Researcher: The target is a MafI family immunity protein from Chryseobacterium: MKDNLLIQSLTILSKDASEQEEYIHNLFKDEKYTNAEELLLEFEDATFMIESYLNDQEISSLFFELKKLIDEIDIKKLFYTHQLRHGLWERVRLTSKELLIILKDQI

The starting minibinder is: MDVDEVKQVLALIRVALKEGKSEKVKAEAENVNYLILIYLYASSLGDTETADKILPEVEIALEKYKAAA

Co-folded model of the target and the binder:
């Protein structure tokens, strides 16, 4: 079964820092590329898909927590590859993993 | 182009747009990105009919963007 765009973005956000850096390097075909902002932008591209899930309070709570964390990373400009180990990114990973489990259970 | 190549194009255009482009180049880039997002959305839902119809339009738009850049 194909993963929808939201599942795809959450999967990448749930990966460890080394895997996220590798994703960015593969995406830009540049092992020295340091700007991982695309991780956030891919999530933002998919956020409209959450609309069909917002009736579930557990899903909506996790989604808004994730959005809040991502907004903080964006405001603080903490999206370079050396910063992927920051505590905010760890919280993004945990929240994404929880949301992913629940969303995949409903597909 | 496959889904991975389309995602790469989207990412590269987004980076390029941060570098101060003419209004014409911006308009062409925005059109490419719009069509790419429709393609990615359709592909993610398994709507291969829509994805197959959109992909040639993405390719045409990308050629127009490259010509303007």
């Amino acid at each position: 079964m194909k993963d929808n765009l939201l599942i795809q973005s959450l999967t990448i956000l749930s990966k460890d820092a080394s895997e996220q850096e590798e994703y960015i390097h593969n995406l830009f075909k540049d092992e020295k590329y340091t700007n991982a902002e695309e991780l956030l932008l891919e999530f933002e591209d998919a956020t409209f898909m959450i609309e069909s899930y917002l009736n579930d309070q557990e899903i909506s709570s996790l989604f808004f927590e994730l959005k809040k964390l991502i907004d903080e990373i964006d405001i603080k400009k903490l999206f370079y590859t050396h910063q992927l180990r920051h505590g905010l990114w760890e919280r993004v990973r945990l929240t994404s993993k929880e949301l992913l489990i629940i969303l995949k259970d409903q597909i | 182009m496959d889904v991975d190549e389309v995602k790469q194009v989207l990412a590269l255009i987004r980076v390029a747009l941060k570098e101060g482009k003419s209004e014409k180049v911006k308009a062409e880039a925005e059109n490419v990105n719009y069509l790419i997002l429709i393609y990615l959305y359709a592909s993610s839902l398994g709507d291969t009919e829509t994805a197959d119809k959109i992909l040639p339009e993405v390719e045409i738009a990308l050629e127009k963007y490259k010509a303007a850049a």

Modeller: All structures and changes in binding discussed here are computed predictions, not laboratory measurements.

Researcher: What does A11K/Y41I do to the binder?

Modeller: It ranks far worse than the start, which remains the current lead. In the binder's first helix, A11 nestles against target L27, F28 and E38; in the second, Y41 rests on target F48 and M49. The candidate has no reliable placement on the target. Lysine may be too big for alanine's space, but the changes' effects cannot be separated.

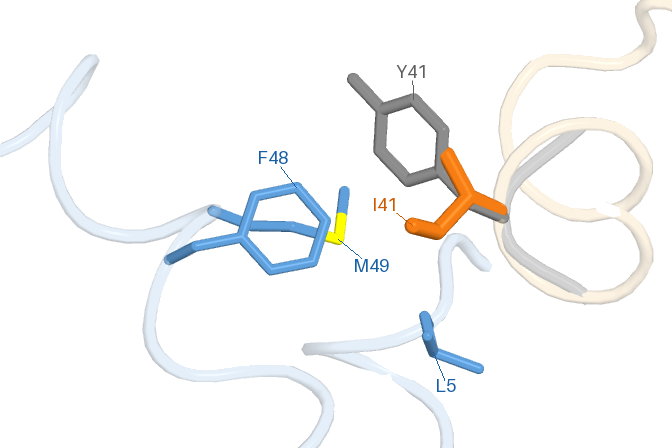
Y41I is overlaid on the earlier design's pose, with the old side chain gray, the new one orange and target L5, F48 and M49 blue. Each close-up shows one of several predicted models, with close polar atoms joined by dashes; the text counts only contacts that most of the models share.

Researcher: How about L12R/A27S?

Modeller: The modelled interface improves, making this the current lead. Where L12 lay against target F28, arginine hydrogen-bonds to that residue's backbone. Binder position 27, in the second helix, has no lasting target contact either way, so the new bond is the likelier explanation, though it is not isolated.

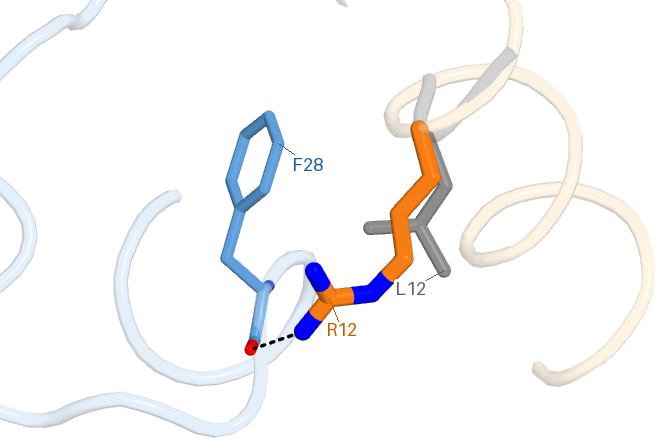
L12R is shown beside target F28.

Researcher: What happens with K7E/A11L?

Modeller: This ranks far worse and is dropped. Binder K7 hydrogen-bonded to target Q8, and A11 fitted against target F28 and E38; now no dependable pose emerges. Reversing the charge near an acidic surface could be responsible, as could crowding by leucine.

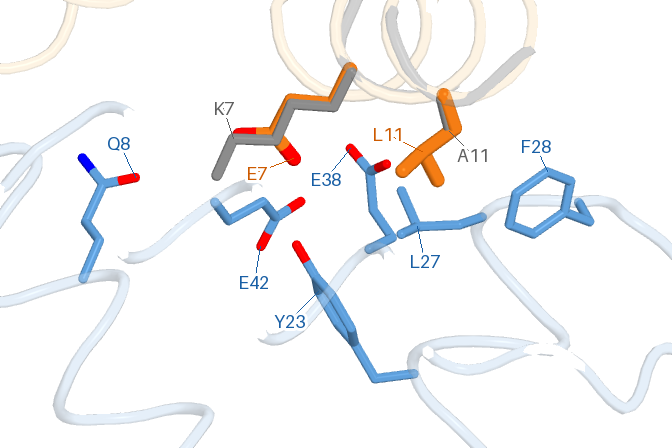
K7E/A11L is overlaid on the earlier pose, near target Q8, L27, F28 and E38.

Researcher: And K7P/A11L?

Modeller: The modelled interface deteriorates sharply, leaving the binder's placement uncertain. Proline cannot reproduce lysine's hydrogen bond to target Q8 and tends to disrupt helices. Leucine again replaces the small A11, so either change could be at fault.

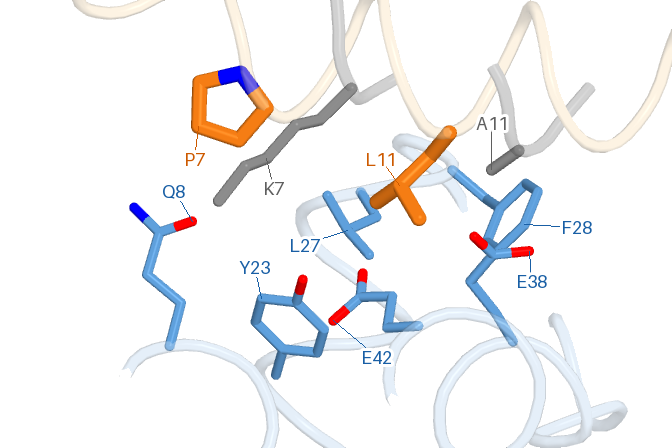
K7P/A11L appears with target Q8, L27, F28 and E38.

Researcher: How does A11Q/R12Y fare?

Modeller: It ranks far worse, with no trustworthy pose. Tyrosine removes the arginine that bonded to target F28's backbone, while glutamine adds bulk against target F28 and E38. Every larger residue at binder position 11 has fared badly, suggesting a tight space, although each came with another change.

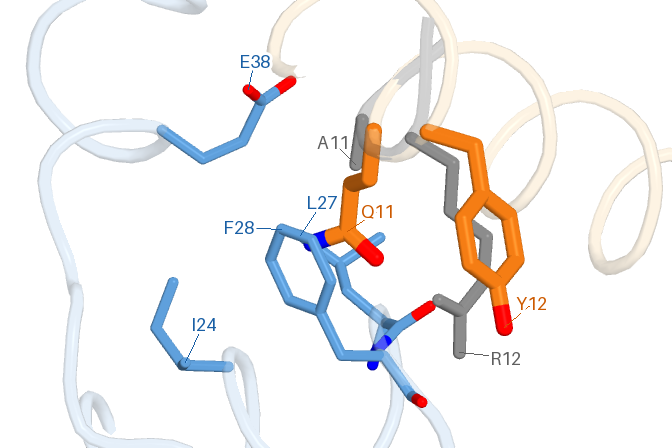
A11Q/R12Y is overlaid on the earlier pose, beside target I24, L27, F28 and E38.

Researcher: What about L10M/K18I in the first helix?

Modeller: That candidate ranks worse and is set aside. Binder L10 only grazed target E38 and D45, and methionine just brushes D45. K18, however, formed a salt bridge with target E37, which isoleucine hardly reaches. Losing that charge pair is the more plausible cost.

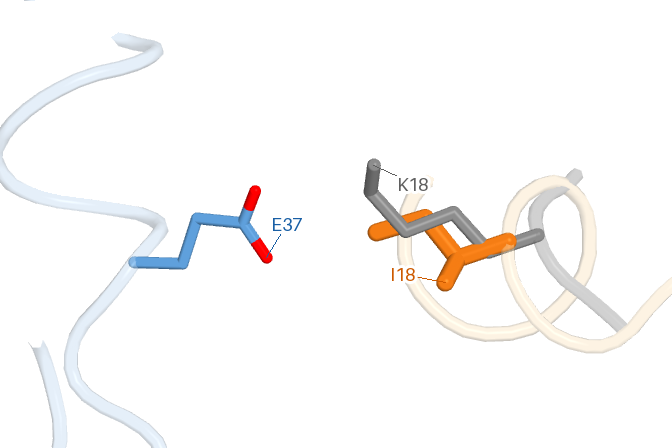
K18I is shown next to target E37.

Researcher: What does L37V do?

Modeller: The modelled interface deteriorates greatly. Both side chains sit against target D45 from the second helix, but binder Y41 loses a contact it had with target L5. Valine is shorter and less suited to helices, so it may shift how this helix sits.

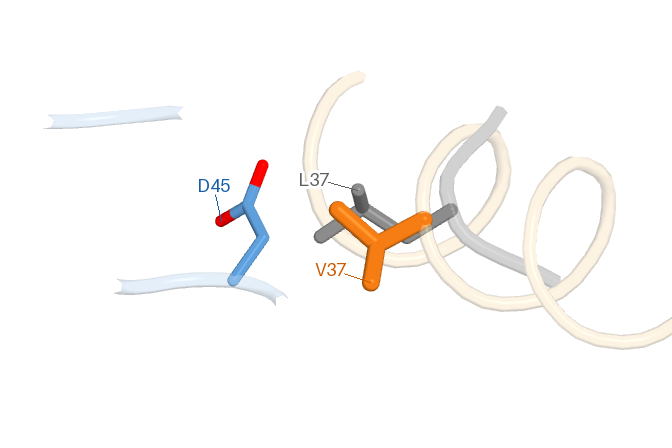
L37V is shown with target D45.

Researcher: And Y41K?

Modeller: It ranks better and joins L12R/A27S in the current lead. Tyrosine touched target L5, F48 and M49, whereas lysine keeps only F48. Its neighbours gain, though: binder S44 hydrogen-bonds to target L5's backbone and meets target M49, while binder L45 reaches target F48. Removing the ring may let the helix settle, and a positive charge may suit the nearby target D45.

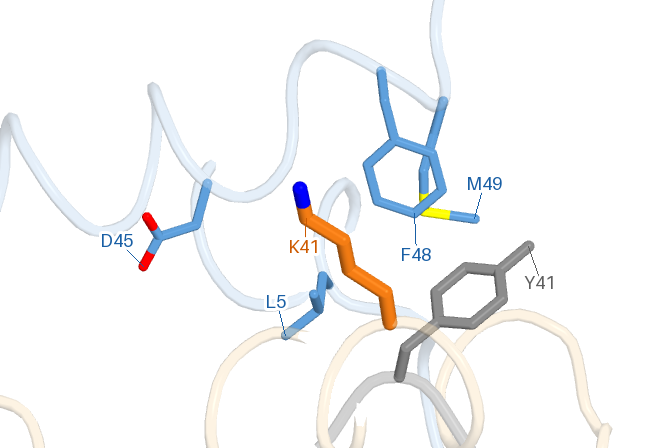
Y41K appears among target L5, D45, F48 and M49.

Researcher: What comes of L40M/L45F?

Modeller: The modelled interface deteriorates, so both leucines stay. Binder position 40 still contacts target L5, and position 45 still contacts target F48, but binder S44 no longer nestles against L5. The longer or bulkier replacements may nudge it away.

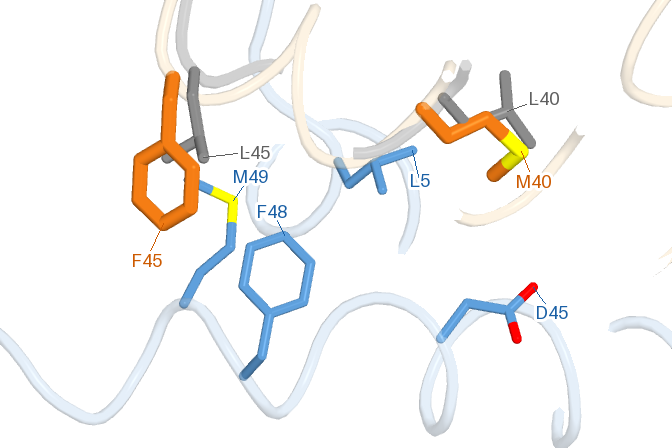
L40M/L45F is shown with target L5, D45, F48 and M49.

Researcher: How does K41M compare?

Modeller: It ranks far worse. Methionine keeps the contact with target F48, yet binder L40 loses target L5 and binder S44 loses target N4. Since methionine is also long and flexible, lysine's advantage probably involves its charge as well as the absence of a ring, although no salt bridge is predicted for it.

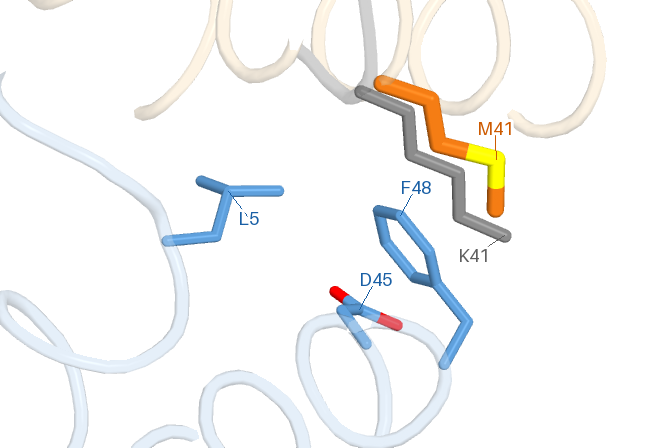
K41M is drawn beside target L5, D45 and F48.

Researcher: What about S43Q?

Modeller: The ranking is essentially unchanged, and serine stays. This second-helix position had no persistent target contact, and glutamine merely skims target K2, apparently too lightly to matter.

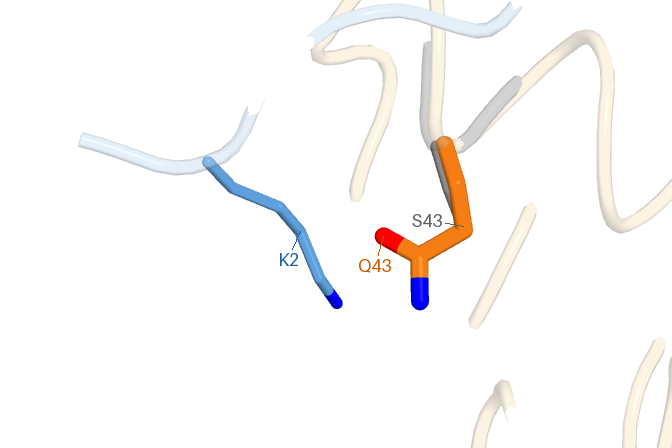
S43Q is shown near target K2.

Researcher: What happens with R14L?

Modeller: The modelled interface deteriorates severely, and the candidate cannot be placed reliably. From the first helix, R14 formed salt bridges with target E38 and D45 while lying against target L41. Leucine offers neither the charge nor the reach, which this acidic patch appears to need.

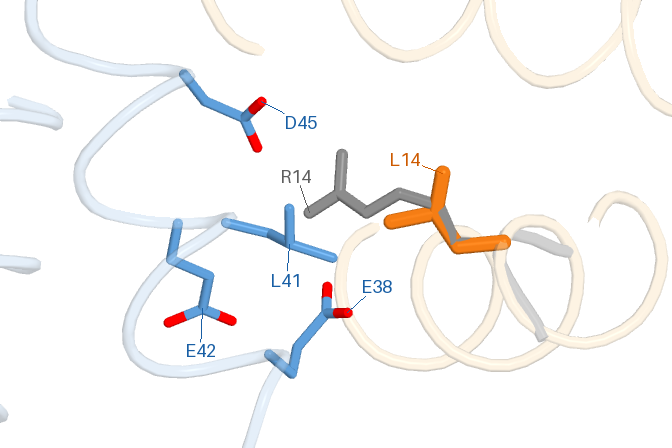
R14L is overlaid on the earlier pose, among target E38, L41, E42 and D45.

Researcher: And V3E?

Modeller: This candidate ranks better and becomes the current lead. Valine, near the start of the first helix, made no consistent target contact. Glutamate lies against target K2 and forms a salt bridge with it. That added anchor seems to outweigh binder S44 losing touch with target M49.

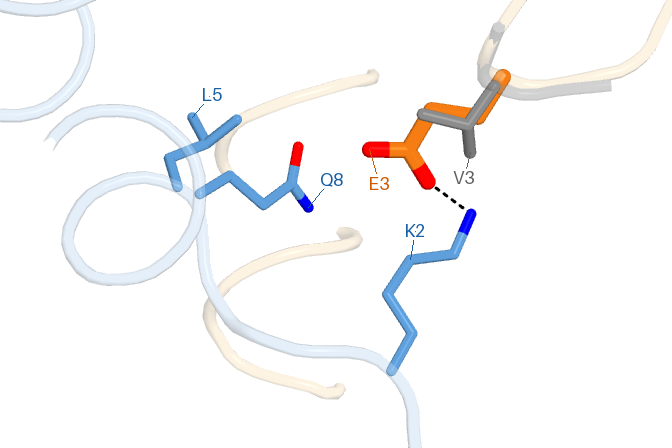
V3E appears with target K2, L5 and Q8.

Researcher: How does R12H do?

Modeller: It ranks about level, so arginine is retained. Histidine still rests against target F28 but lacks arginine's hydrogen bond to its backbone. That suggests the bond is dispensable here, and cautions against crediting it alone for the earlier gain.

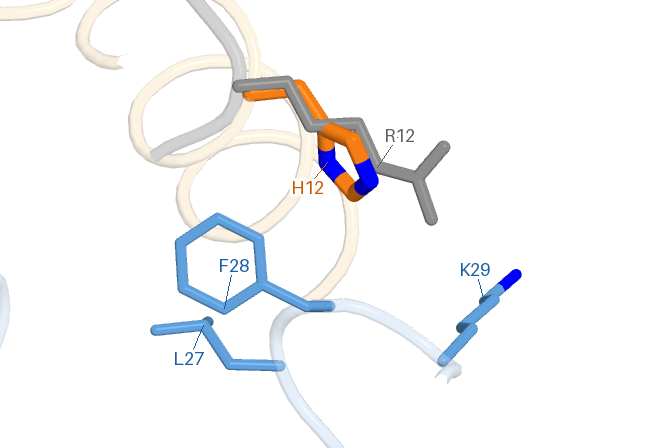
R12H is shown beside target L27, F28 and K29.

Researcher: What does K7F/R14K do?

Modeller: It ranks far worse, with no convincing pose. Phenylalanine cannot supply K7's hydrogen bond to target Q8. Lysine preserves R14's charge but lacks the broad guanidinium group that spanned target E38 and D45. Either loss could explain the result.

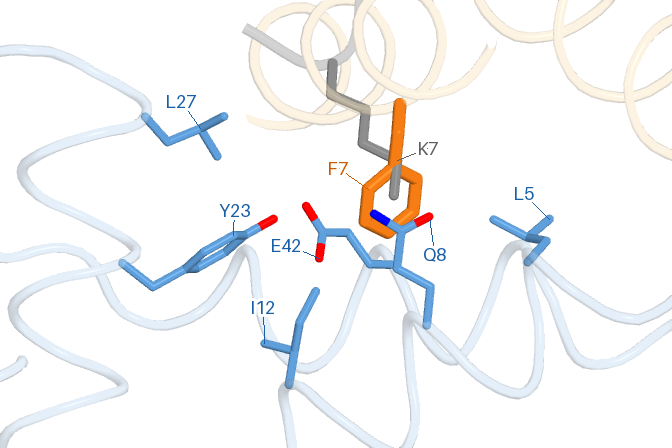
K7F is drawn among target L5, Q8, I12, Y23, L27 and E42.

Researcher: What about E3L/L10T?

Modeller: The modelled interface deteriorates markedly. Leucine gives up the salt bridge to target K2 and only brushes target Q8, while threonine stays as marginal to target E38 and D45 as L10 was. Binder S44 regains target M49 but loses its snug fit against target N4 and L5. The missing charge pair probably contributes, though threonine may also weaken the helix.

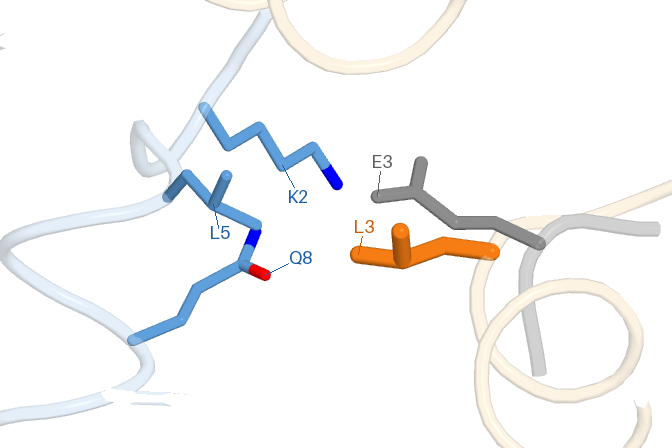
E3L is shown with target K2, L5 and Q8.

Researcher: And Q8S/L45M?

Modeller: The modelled interface holds about steady, and neither change is kept. Binder Q8 leaned on target L27, and serine hydrogen-bonds to that residue's backbone instead. Methionine preserves L45's contact with target F48. Binder R12 also comes close to the like-charged target K29, so small gains and costs may cancel.

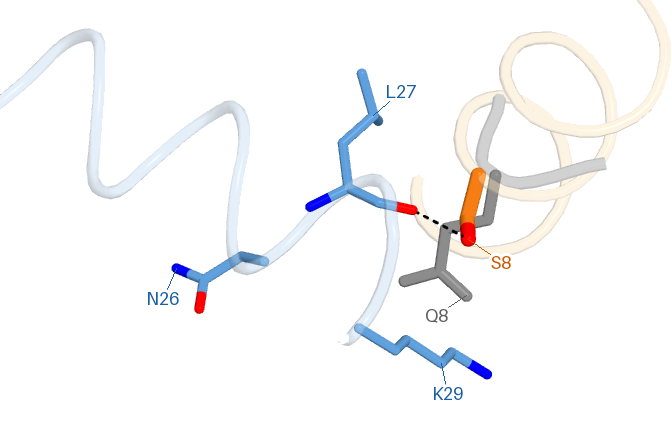
Q8S appears beside target N26, L27 and K29.

Researcher: Which design is best overall?

Modeller: The one carrying V3E/L12R/A27S/Y41K, which ranks far better than the start and has a confidently predicted interface: MDEDEVKQVLARIRVALKEGKSEKVKSEAENVNYLILIYLKASSLGDTETADKILPEVEIALEKYKAAA

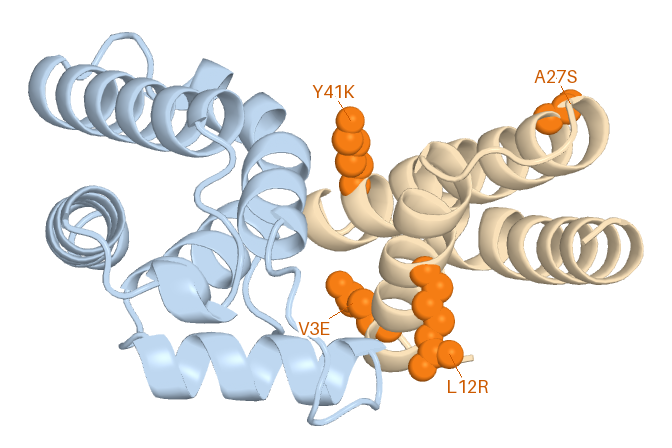
The whole final complex shows the target in pale blue and the binder in pale orange, with side chains that differ from the start as orange spheres.

Researcher: What does this target want from a binder?

Modeller: The predictions favor a first helix that matches the target's charges: R14 between target E38 and D45, K18 at target E37, and E3 at target K2, with K7 hydrogen-bonding to target Q8. Single changes support R14 and E3, while the evidence for those lysines comes from paired changes. Against target L27 and F28, the favored surface has a small A11 flanked by binder Q8 and V15, with arginine or histidine at position 12.

On the second helix, they favor leucines at 37, 40 and 45, meeting target D45, L5 and F48 respectively. Binder S44 sits close to target N4 and L5, and at position 41, beside target F48, lysine is preferred to tyrosine or methionine.

The predictions argue against shortening L37 to valine and, less directly, against enlarging A11. Above all, they discourage trading the binder's charged interface residues for hydrophobic ones.